# Designing a minibinder for an LprI-like protein of the Bacillus cereus group

The target is a lysozyme inhibitor LprI-like N-terminal domain-containing protein from the Bacillus cereus group, possibly just one domain of it. All structures and binding effects here come from computation, not experiment.

Target sequence: MPRAVDVDKTKDENRKEEKVIEEKPKKEIVITGQKAEYITKLNSIEESLKKLDYLYENGITTEMKEVEVKRYDAWDQALNEIYAVLKKQLSTSEMNTLREKQREWITYRDRKAEEAWNKSGRGTLSGVATISSNANSTRERCYQLVEQYME

The starting binder has 91 residues: MERELEAGRRIFEPYLERRLGGDREARIERIRREGDDVVIHVRIGDERVVLRVPAEEFAKLVEKYLKTKSYTYLQLLEDLLEEALEEYARQ

This is the structural model for those sequences.
């Protein structure tokens, strides 16, 4: 089953002009305006999710959990899109570094969620706190990747 | 680890087909833990390729993916497979 994301390759790889002796990462591609485009997309997600804040007003745990699941899903999907774009654009060396950083980041996210679970008393609100922590960390990562890797 | 191996087959096979198959079918003929590695035997048309991924990391990522369905763990599994492909290509 094909996914919506194109994994690899590349752009016009393997064009003739760069076949001579290319020591630099050959997929260092600069797309001007990409950072601004993605920041706009992320800000739009944030604005859309804030429209759900009214569901917190009654203090009903299932409604709060539904909001946080939607927040998490939105940011998880945004991160997937950003990561797939970077896989196509970054050199092999840059992508190897990003893979390592992504493994470190997921360990960080998981630790933050465990801390949130523990601080919230391990009841029904602990589920909301955990999902909220994952959503916040994932949102943060989206902005980090855009700021660090896009121009 | 048999649950994780079967889940890994279901995740890796479509990825390998998109990544390597082109006009040819790519299938995992065997996936087994061998010591510290999960060893993946892939058939691509008439060629056979053997890939290795670290077993402990593979199992943890599959378990996290099955439990959460987060695309992030799926991406990390695909990255693990890409690293195996890069290692294979160096041989």
């Amino acid at each position: 089953m094909p996914r919506a994301v194109d994994v690899d390759k590349t752009k016009d790889e393997n064009r003739k002009e760069e076949k001579v002796i290319e020591e630099k990462p050959k997929k260092e591609i600069v797309i001007t305006g990409q950072k601004a485009e993605y920041i706009t997309k992320l800000n739009s997600i944030e604005e859309s999710l804030k429209k759900l804040d009214y569901l917190y007003e009654n203090g009903i745990t299932t409604e709060m959990k539904e909001v946080e699941v939607k927040r998490y899903d939105a940011w998880d999907q945004a991160l997937n899109e950003i990561y797939a774009v970077l896989k196509k654009q970054l050199s092999t060396s840059e992508m190897n570094t990003l893979r390592e950083k992504q493994r470190e980041w997921i360990t960080y996210r998981d630790r933050k969620a465990e801390e949130a679970w523990n601080k919230s008393g391990r009841g029904t609100l602990s589920g909301v706190a955990t999902i909220s922590s994952n959503a916040n960390s994932t949102r943060e990562r989206c902005y980090q990747l855009v700021e660090q890797y896009m121009e | 680890m048999e649950r994780e191996l079967e889940a890994g087959r279901r995740i890796f096979e479509p990825y390998l087909e998109r990544r390597l198959g082109g006009d040819r079918e790519a299938r995992i003929e065997r996936i087994r833990r061998e010591g510290d590695d999960v060893v993946i035997h892939v058939r691509i048309g008439d060629e056979r390729v053997v890939l290795r991924v670290p077993a402990e990391e593979f199992a943890k990522l599959v378990e996290k993916y099955l439990k959460t369905k987060s695309y992030t763990y799926l991406q990390l599994l695909e990255d693990l497979l890409e690293e195996a492909l890069e290692e294979y290509a160096r041989q």

The site is a helical face where the target's Tyr72, Tyr83, Trp105 and Ile106 lie among charged residues: Asp76, Asp110, Lys87, Arg99 and Arg103. The binder meets it mainly through helix 3. Each round makes replacements in the working design, the best binder so far.

## Round 1: Y71K, D79E, E83K

On helix 3, the binder's Tyr71 lies against the target's Asp76, Gln77 and Asn80. Its Asp79 forms salt bridges with the target's Lys87 and Arg99, and its Glu83 with Arg103.

It would seem that these replacements leave predicted affinity far lower. No reliable bound structure emerges. One possible cause is that Lys83 puts a positive charge where the target presents an arginine.

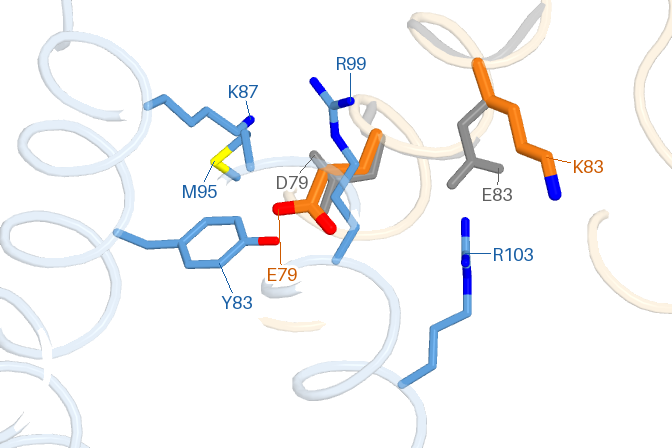
D79E and E83K, overlaid on the earlier pose near the target's Lys87, Arg99 and Arg103, with old side chains gray, new ones orange and target residues blue. In every panel, a dashed line is a polar contact in that particular model; the description keeps to bonds found in a majority of the models.

## Round 2: R24Y, V42A, S70M

The binder's Arg24 (loop) and Val42 (strand 2) make no lasting target contact. Ser70, just before helix 3, hydrogen bonds to the target's Tyr72 and Asp76.

With these replacements, the binder is predicted to outperform the working design, and takes its place. Met70 packs against the same two residues, Tyr24 reaches the target's Val20, and Ala42 makes no contact. Added nonpolar contact at either spot may explain the gain.

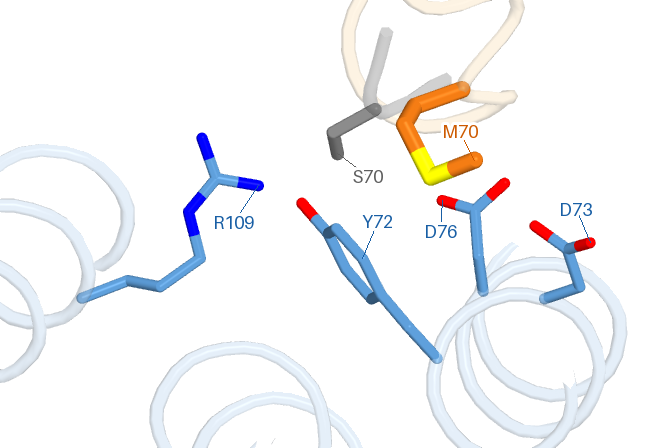
S70M beside the target's Tyr72, Asp76 and Arg109.

## Round 3: R19E, Y73F, Q75M

The binder's Arg19, in helix 1, has no steady partner. In helix 3, Tyr73 hydrogen bonds to the target's Arg109, while Gln75 bonds to Asn80 and rests against the target's Tyr83.

If these replacements are introduced, binding is expected to weaken. Phe73 only grazes Arg109, Met75 packs against the target's Tyr83 and Gln102, and Glu19 makes no contact. Losing two hydrogen bonds is a plausible cost.

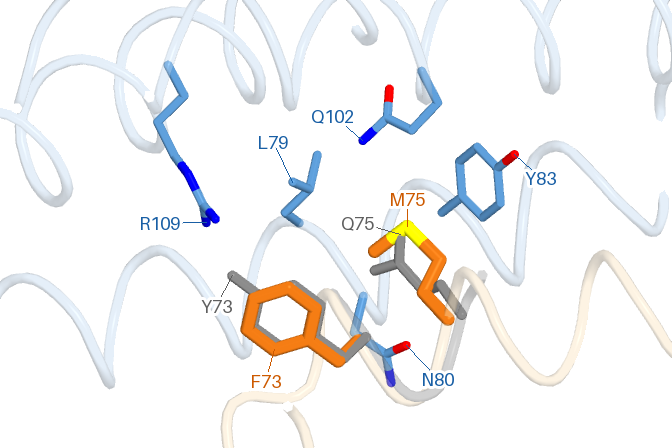
Q75M and Y73F with the target's Asn80, Tyr83, Gln102 and Arg109.

## Round 4: Y71Q, Q75W, Q91Y

The binder's Tyr71 and Gln75 both touch the target's Asn80, while the terminal Gln91 has no stable contact.

The computed outcome for target engagement is a large loss. The binder cannot be placed with confidence, so no contacts explain the result.

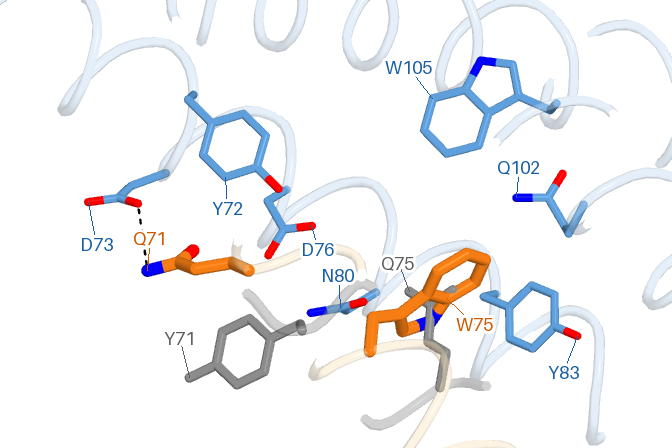
Q75W and Y71Q near the target's Asp76, Asn80, Tyr83 and Trp105.

## Round 5: M70N, Y71F, Y88E

The binder's Met70 and Tyr71 both lean on the target's Asp76. Tyr88, late in helix 3, covers Ile21 in a target loop.

Introducing these replacements sharply lowers predicted binding, again without a trustworthy pose. Charged Glu88 may suit Ile21 poorly, but its effect cannot be separated from the others.

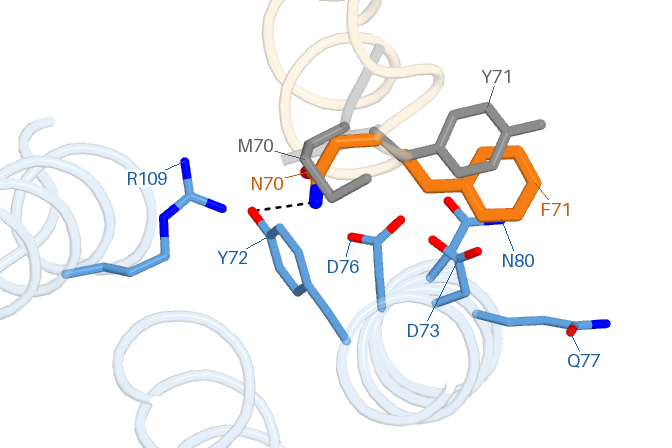
Y71F and M70N near the target's Tyr72, Asp76, Gln77 and Asn80.

## Round 6: E47L, L76R, E83D

The binder's Glu47, on strand 3, touches the target's Val20. In helix 3, its Leu76 packs against Ile106 and its Glu83 pairs with Arg103.

These replacements appear to leave modelled affinity much lower, and the binding mode is uncertain. Arg76 may be too large and charged for Ile106, or the shorter Asp83 may fall short of Arg103.

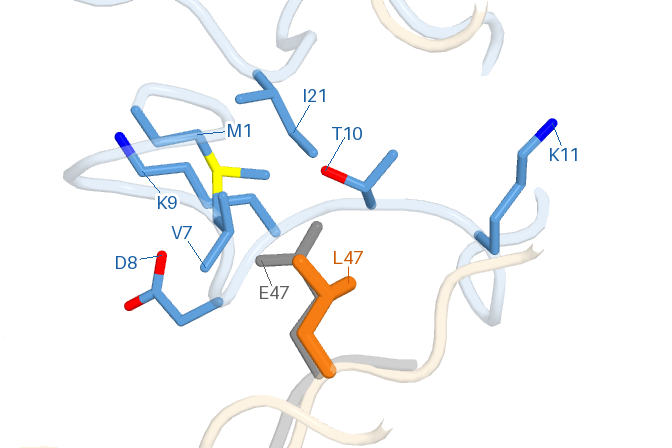
E47L with the target's Val7, Lys9, Lys11 and Ile21.

## Round 7: L76A

The binder's Leu76 sits in the middle of the contact face, against the target's Ile106.

With L76A in place, the binder is predicted to far outperform the working design, and the replacement is kept. Ala76 hardly touches Ile106, but its neighbors gain contacts: the binder's Thr72 with the target's Arg109, Tyr73 with Ile106, and Leu80 with Arg103. The smaller side chain probably lets the whole helix settle closer.

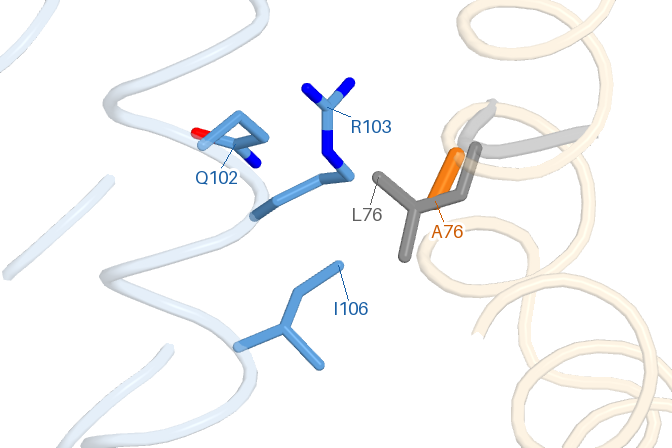
L76A facing the target's Gln102, Arg103 and Ile106.

## Round 8: A76S, E82Y, Y88V

Along helix 3, the binder's Ala76 brushes the target's Ile106, Glu82 lies against Arg99, and Tyr88 covers Ile21.

If these replacements are made, binding is expected to weaken greatly. Ser76 only skims Arg103 and Ile106, Tyr82 still meets Arg99, and Val88 loses Ile21. That lost packing, a hydroxyl beside Ile106, or one fewer acid near Arg99 could each contribute.

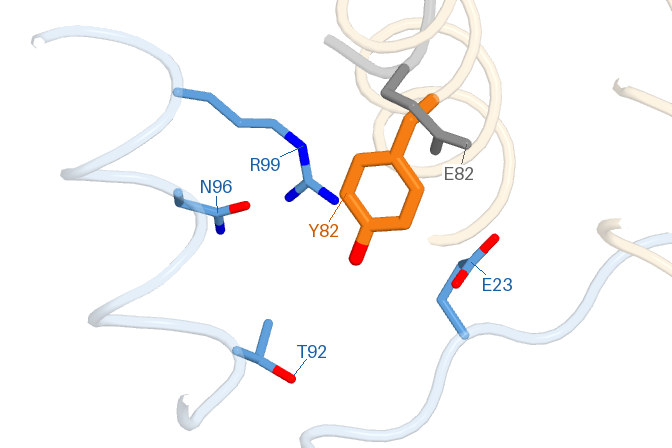
E82Y near the target's Glu23, Asn96 and Arg99.

## Round 9: L20I, M70W, D79W

The binder's Leu20, in helix 1, grazes the target's Val20, and Met70 packs against the target's Tyr72 and Asp76. The binder's Asp79 hydrogen bonds to the target's Tyr83 and pairs with Lys87 and Arg99.

The predicted outcome is a heavy loss of engagement. Ile20 loses contact, while both tryptophans spread over more of the target. Trp79 keeps the hydrogen bond but cannot form the salt bridges, suggesting that extra bulk does not make up for charge pairing.

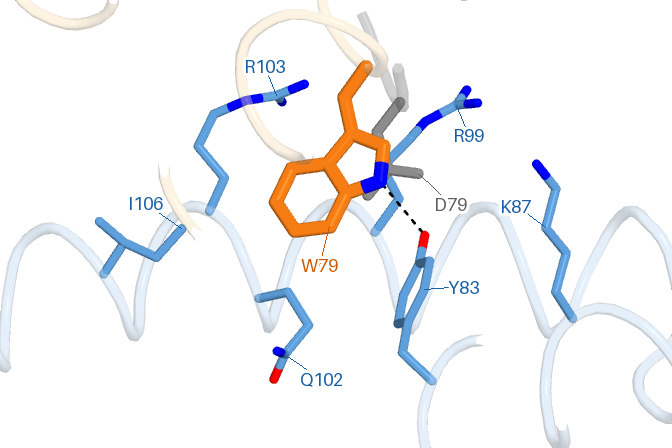
D79W among the target's Tyr83, Lys87, Arg99 and Ile106.

## Round 10: M70Q, Q75V, D79E

The binder's Met70 rests on the target's Tyr72 and Asp76, Gln75 hydrogen bonds to Asn80, and Asp79 bridges Lys87 and Arg99.

Introducing these replacements lowers computed binding. Glu79 keeps both salt bridges, and Gln70 bonds to the target's Tyr72 and Arg109. Val75 gives up Asn80, and the binder's Tyr71 leaves the target's Asp76 and Gln77, either of which may matter.

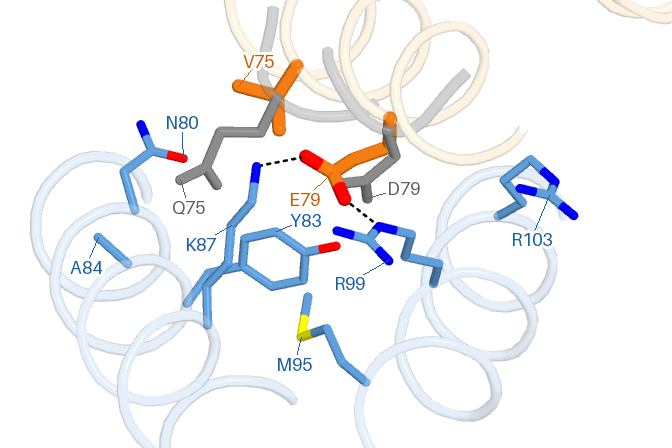
D79E and Q75V with the target's Asn80, Tyr83, Lys87 and Arg99.

## Round 11: I44F, E82L, E86R

The binder's Ile44, on strand 2, packs against the target's Val20 and Ile21. In helix 3, Glu82 touches the target's Arg99 and Glu86 hydrogen bonds to Asn96.

It would seem that these replacements leave predicted affinity far lower, with no dependable pose. Removing two acids and adding an arginine near Arg99 may create repulsion.

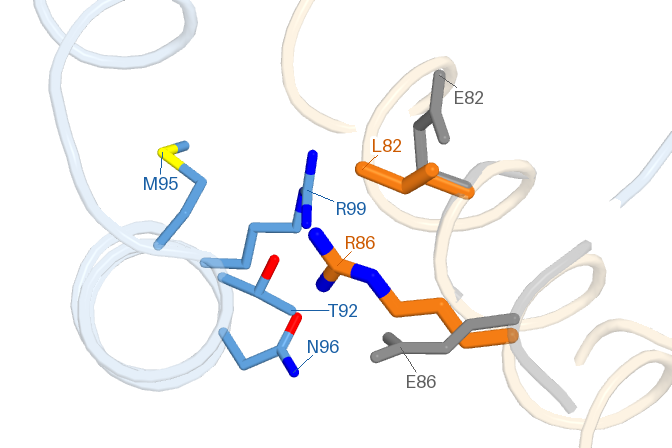
E86R and E82L, overlaid on the earlier pose near the target's Thr92, Asn96 and Arg99.

## Round 12: K60R, M70N, L85R

The binder's Lys60, in helix 2, just reaches the target's Thr107. Met70 packs against the target's Tyr72 and Asp76, and Leu85, in helix 3, against Ile21.

With these replacements, the binder is predicted to beat the working design, and all three carry forward. Asn70 hydrogen bonds to the target's Tyr72, Asp76 and Arg109. Arg85 keeps the Ile21 contact and adds a salt bridge to Glu23, while Arg60 has no steady partner. The new polar pairs probably help, and M70N alone seems unlikely to explain round 5.

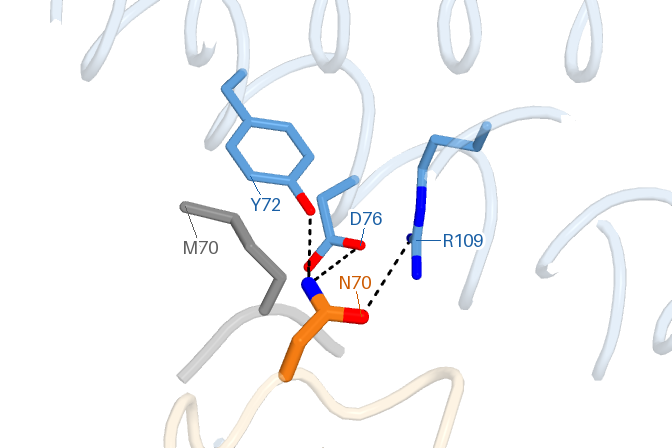
M70N with the target's Tyr72, Asp76 and Arg109.

## Round 13: E47D, Y71W, E78K

The binder's Glu47 touches the target's Lys19 and hydrogen bonds to the backbone of Val20 and Ile21. In helix 3, Tyr71 lies on the target's Asn80 and Glu78 grazes Lys87.

If these replacements are introduced, binding is expected to stay about the same, so the working design stands. The pose shifts: Asp47 pairs with Lys19, Trp71 spreads across the target's Leu79, Asn80 and Tyr83, and Lys78 makes no contact. The binder's Asp79 loses Lys87, so gains and losses may cancel.

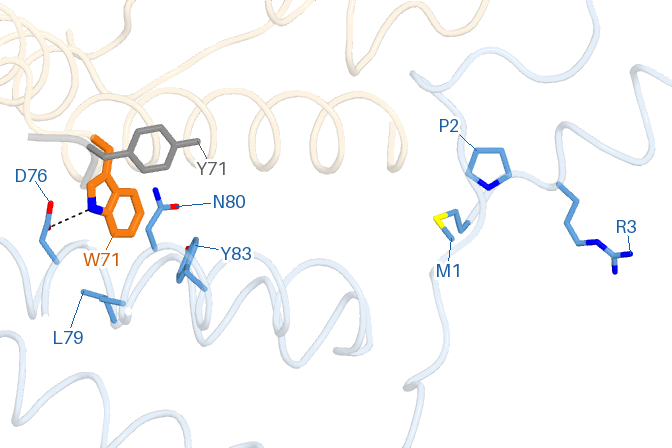
Y71W beside the target's Asp76, Leu79, Asn80 and Tyr83.

## Round 14: D23N, Y73W, E86D

The binder's Asp23, in a loop, has no lasting contact. Tyr73 packs against the target's Ile106 and hydrogen bonds to Arg109 and Asp110. Glu86 bonds to Asn96 and pairs with Arg99, though it lies near the target's like-charged Glu23.

The modelled outcome for engagement is a loss. Trp73 retains only Ile106, Asp86 scarcely reaches Arg99, and Asn23 makes no contact. The missing tyrosine hydroxyl and the shorter acid are both plausible causes.

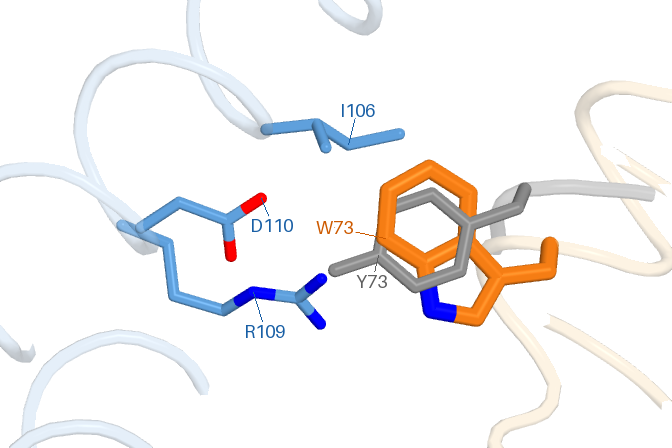
Y73W with the target's Ile106, Arg109 and Asp110.

## Round 15: Y24R, N70S, R85L

These replacements restore three starting residues. The binder's Tyr24 now has no steady contact, Asn70 bonds to the target's Tyr72, Asp76 and Arg109, and Arg85 meets Ile21 and Glu23.

Introducing them lowers predicted binding. Arg24 touches the target's Val20, but Ser70 misses Arg109 and Leu85 cannot pair with Glu23. This fits the idea that those polar contacts helped in round 12.

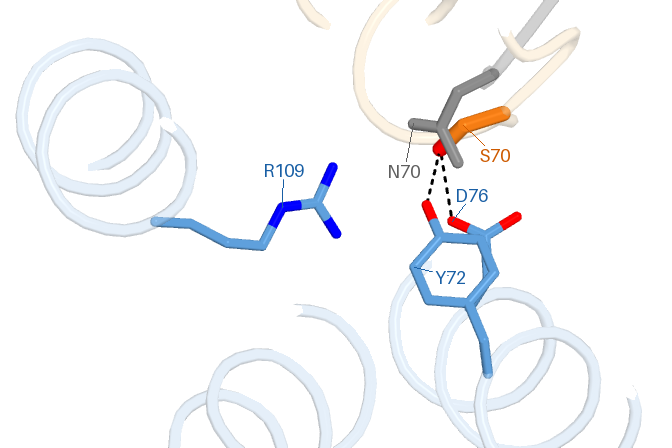
N70S beside the target's Tyr72, Asp76 and Arg109.

## Round 16: Q75R

The binder's Gln75 now only brushes the target's Asn80 and Tyr83.

This replacement appears to leave computed affinity lower. Arg75 hydrogen bonds to Asn80 and packs against Tyr83, so the contacts do not explain the decline.

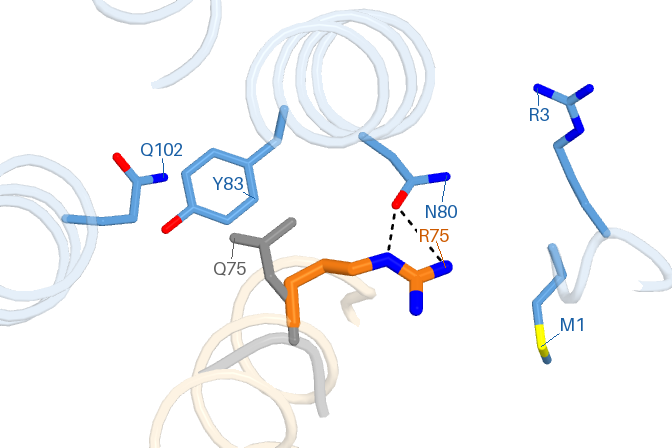
Q75R near the target's Asn80, Tyr83 and Gln102.

## Round 17: E47A, Q75Y, E86Q

The binder's Glu47 holds the backbone of the target's Val20 and Ile21, Gln75 grazes Asn80 and Tyr83, and Glu86 engages Asn96 and Arg99 close to Glu23.

With these replacements, the binder is predicted to roughly match the working design, which stays. Ala47 touches the target's Glu17 instead, Tyr75 packs against Asn80, and Gln86 keeps the Asn96 bond. Relief from Glu23 repulsion may offset the lost Arg99 salt bridge.

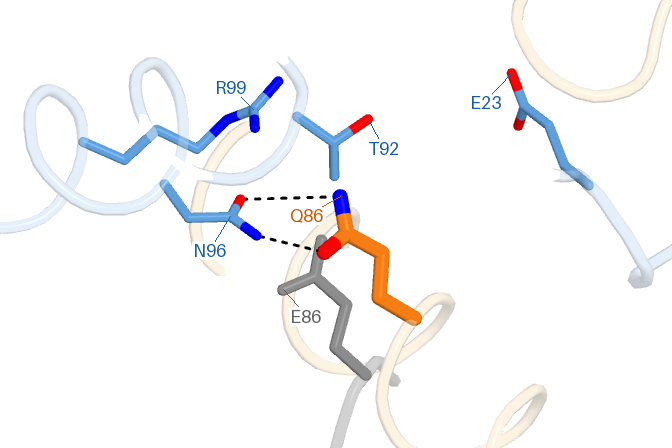
E86Q among the target's Glu23, Thr92, Asn96 and Arg99.

## Round 18: E47M, T72D, E86H

The binder's Thr72, in helix 3, packs against the target's Ile106 and hydrogen bonds to Arg109. Glu47 binds the target's loop backbone, and Glu86 contacts Asn96 and Arg99.

If these replacements are introduced, binding is expected to weaken severely. Asp72 pairs with Arg109 but sits near the target's Asp76, and the binder's Asn70 loses its bonds to both. Met47 packs against the loop, and His86 keeps Asn96 but not Arg99. Since round 17 tolerates similar losses at 47 and 86, repulsion from Asp72 is the likeliest cause.

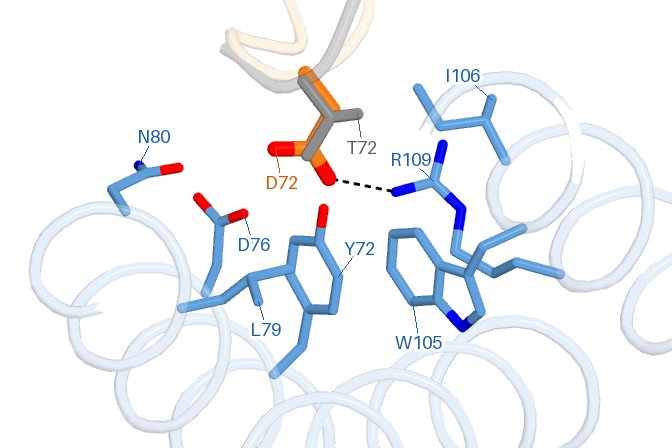
T72D among the target's Asp76, Trp105, Ile106 and Arg109.

## The final design

The best design is that of round 12, predicted to bind far better than the start, with a confidently modelled interface. It carries R24Y, V42A, K60R, S70N, L76A and L85R.

Final sequence: MERELEAGRRIFEPYLERRLGGDYEARIERIRREGDDVVIHARIGDERVVLRVPAEEFARLVEKYLKTKNYTYLQALEDLLEEAREEYARQ

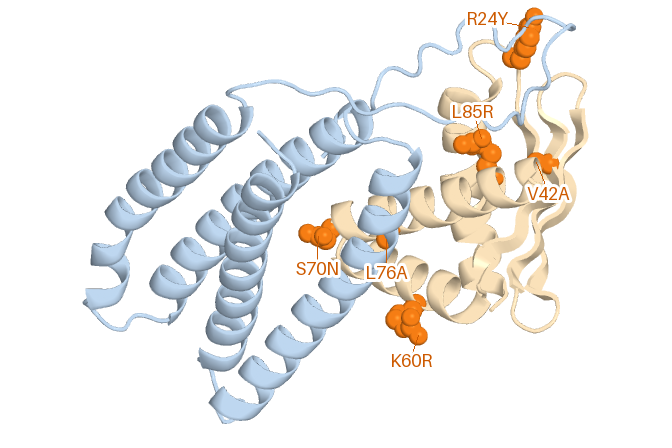
The final complex, with the target pale blue, the binder pale orange and side chains that differ from the start as orange spheres.

## What this target wants from a binder

The predictions favor a close-fitting helix 3 with a small, nonpolar residue at binder position 76, facing the target's Arg103 and Ile106. Alanine there is the only gain traced to a single replacement, so most other preferences are inferred from combinations.

Near the start of that helix, they favor neutral hydrogen-bonding side chains, the binder's Asn70, Thr72 and Tyr73, for the target's Tyr72, Asp76, Arg109 and Asp110. Binder position 71 seems to suit tyrosine or tryptophan. Further along, the binder's acidic Asp79 and Glu83 complement the target's Lys87, Arg99 and Arg103. Its Ile44, Arg85 and Tyr88 cover the loop at the target's Val20 and Ile21, with Arg85 also pairing with Glu23. Binder positions 47 and 86 tolerate some change.

The predictions argue against bulk at binder position 76, arginine at 75, an acid at 72, and positive charge facing the target's arginines. They also discourage trading salt bridges or hydrogen bonds for larger side chains merely to touch more surface.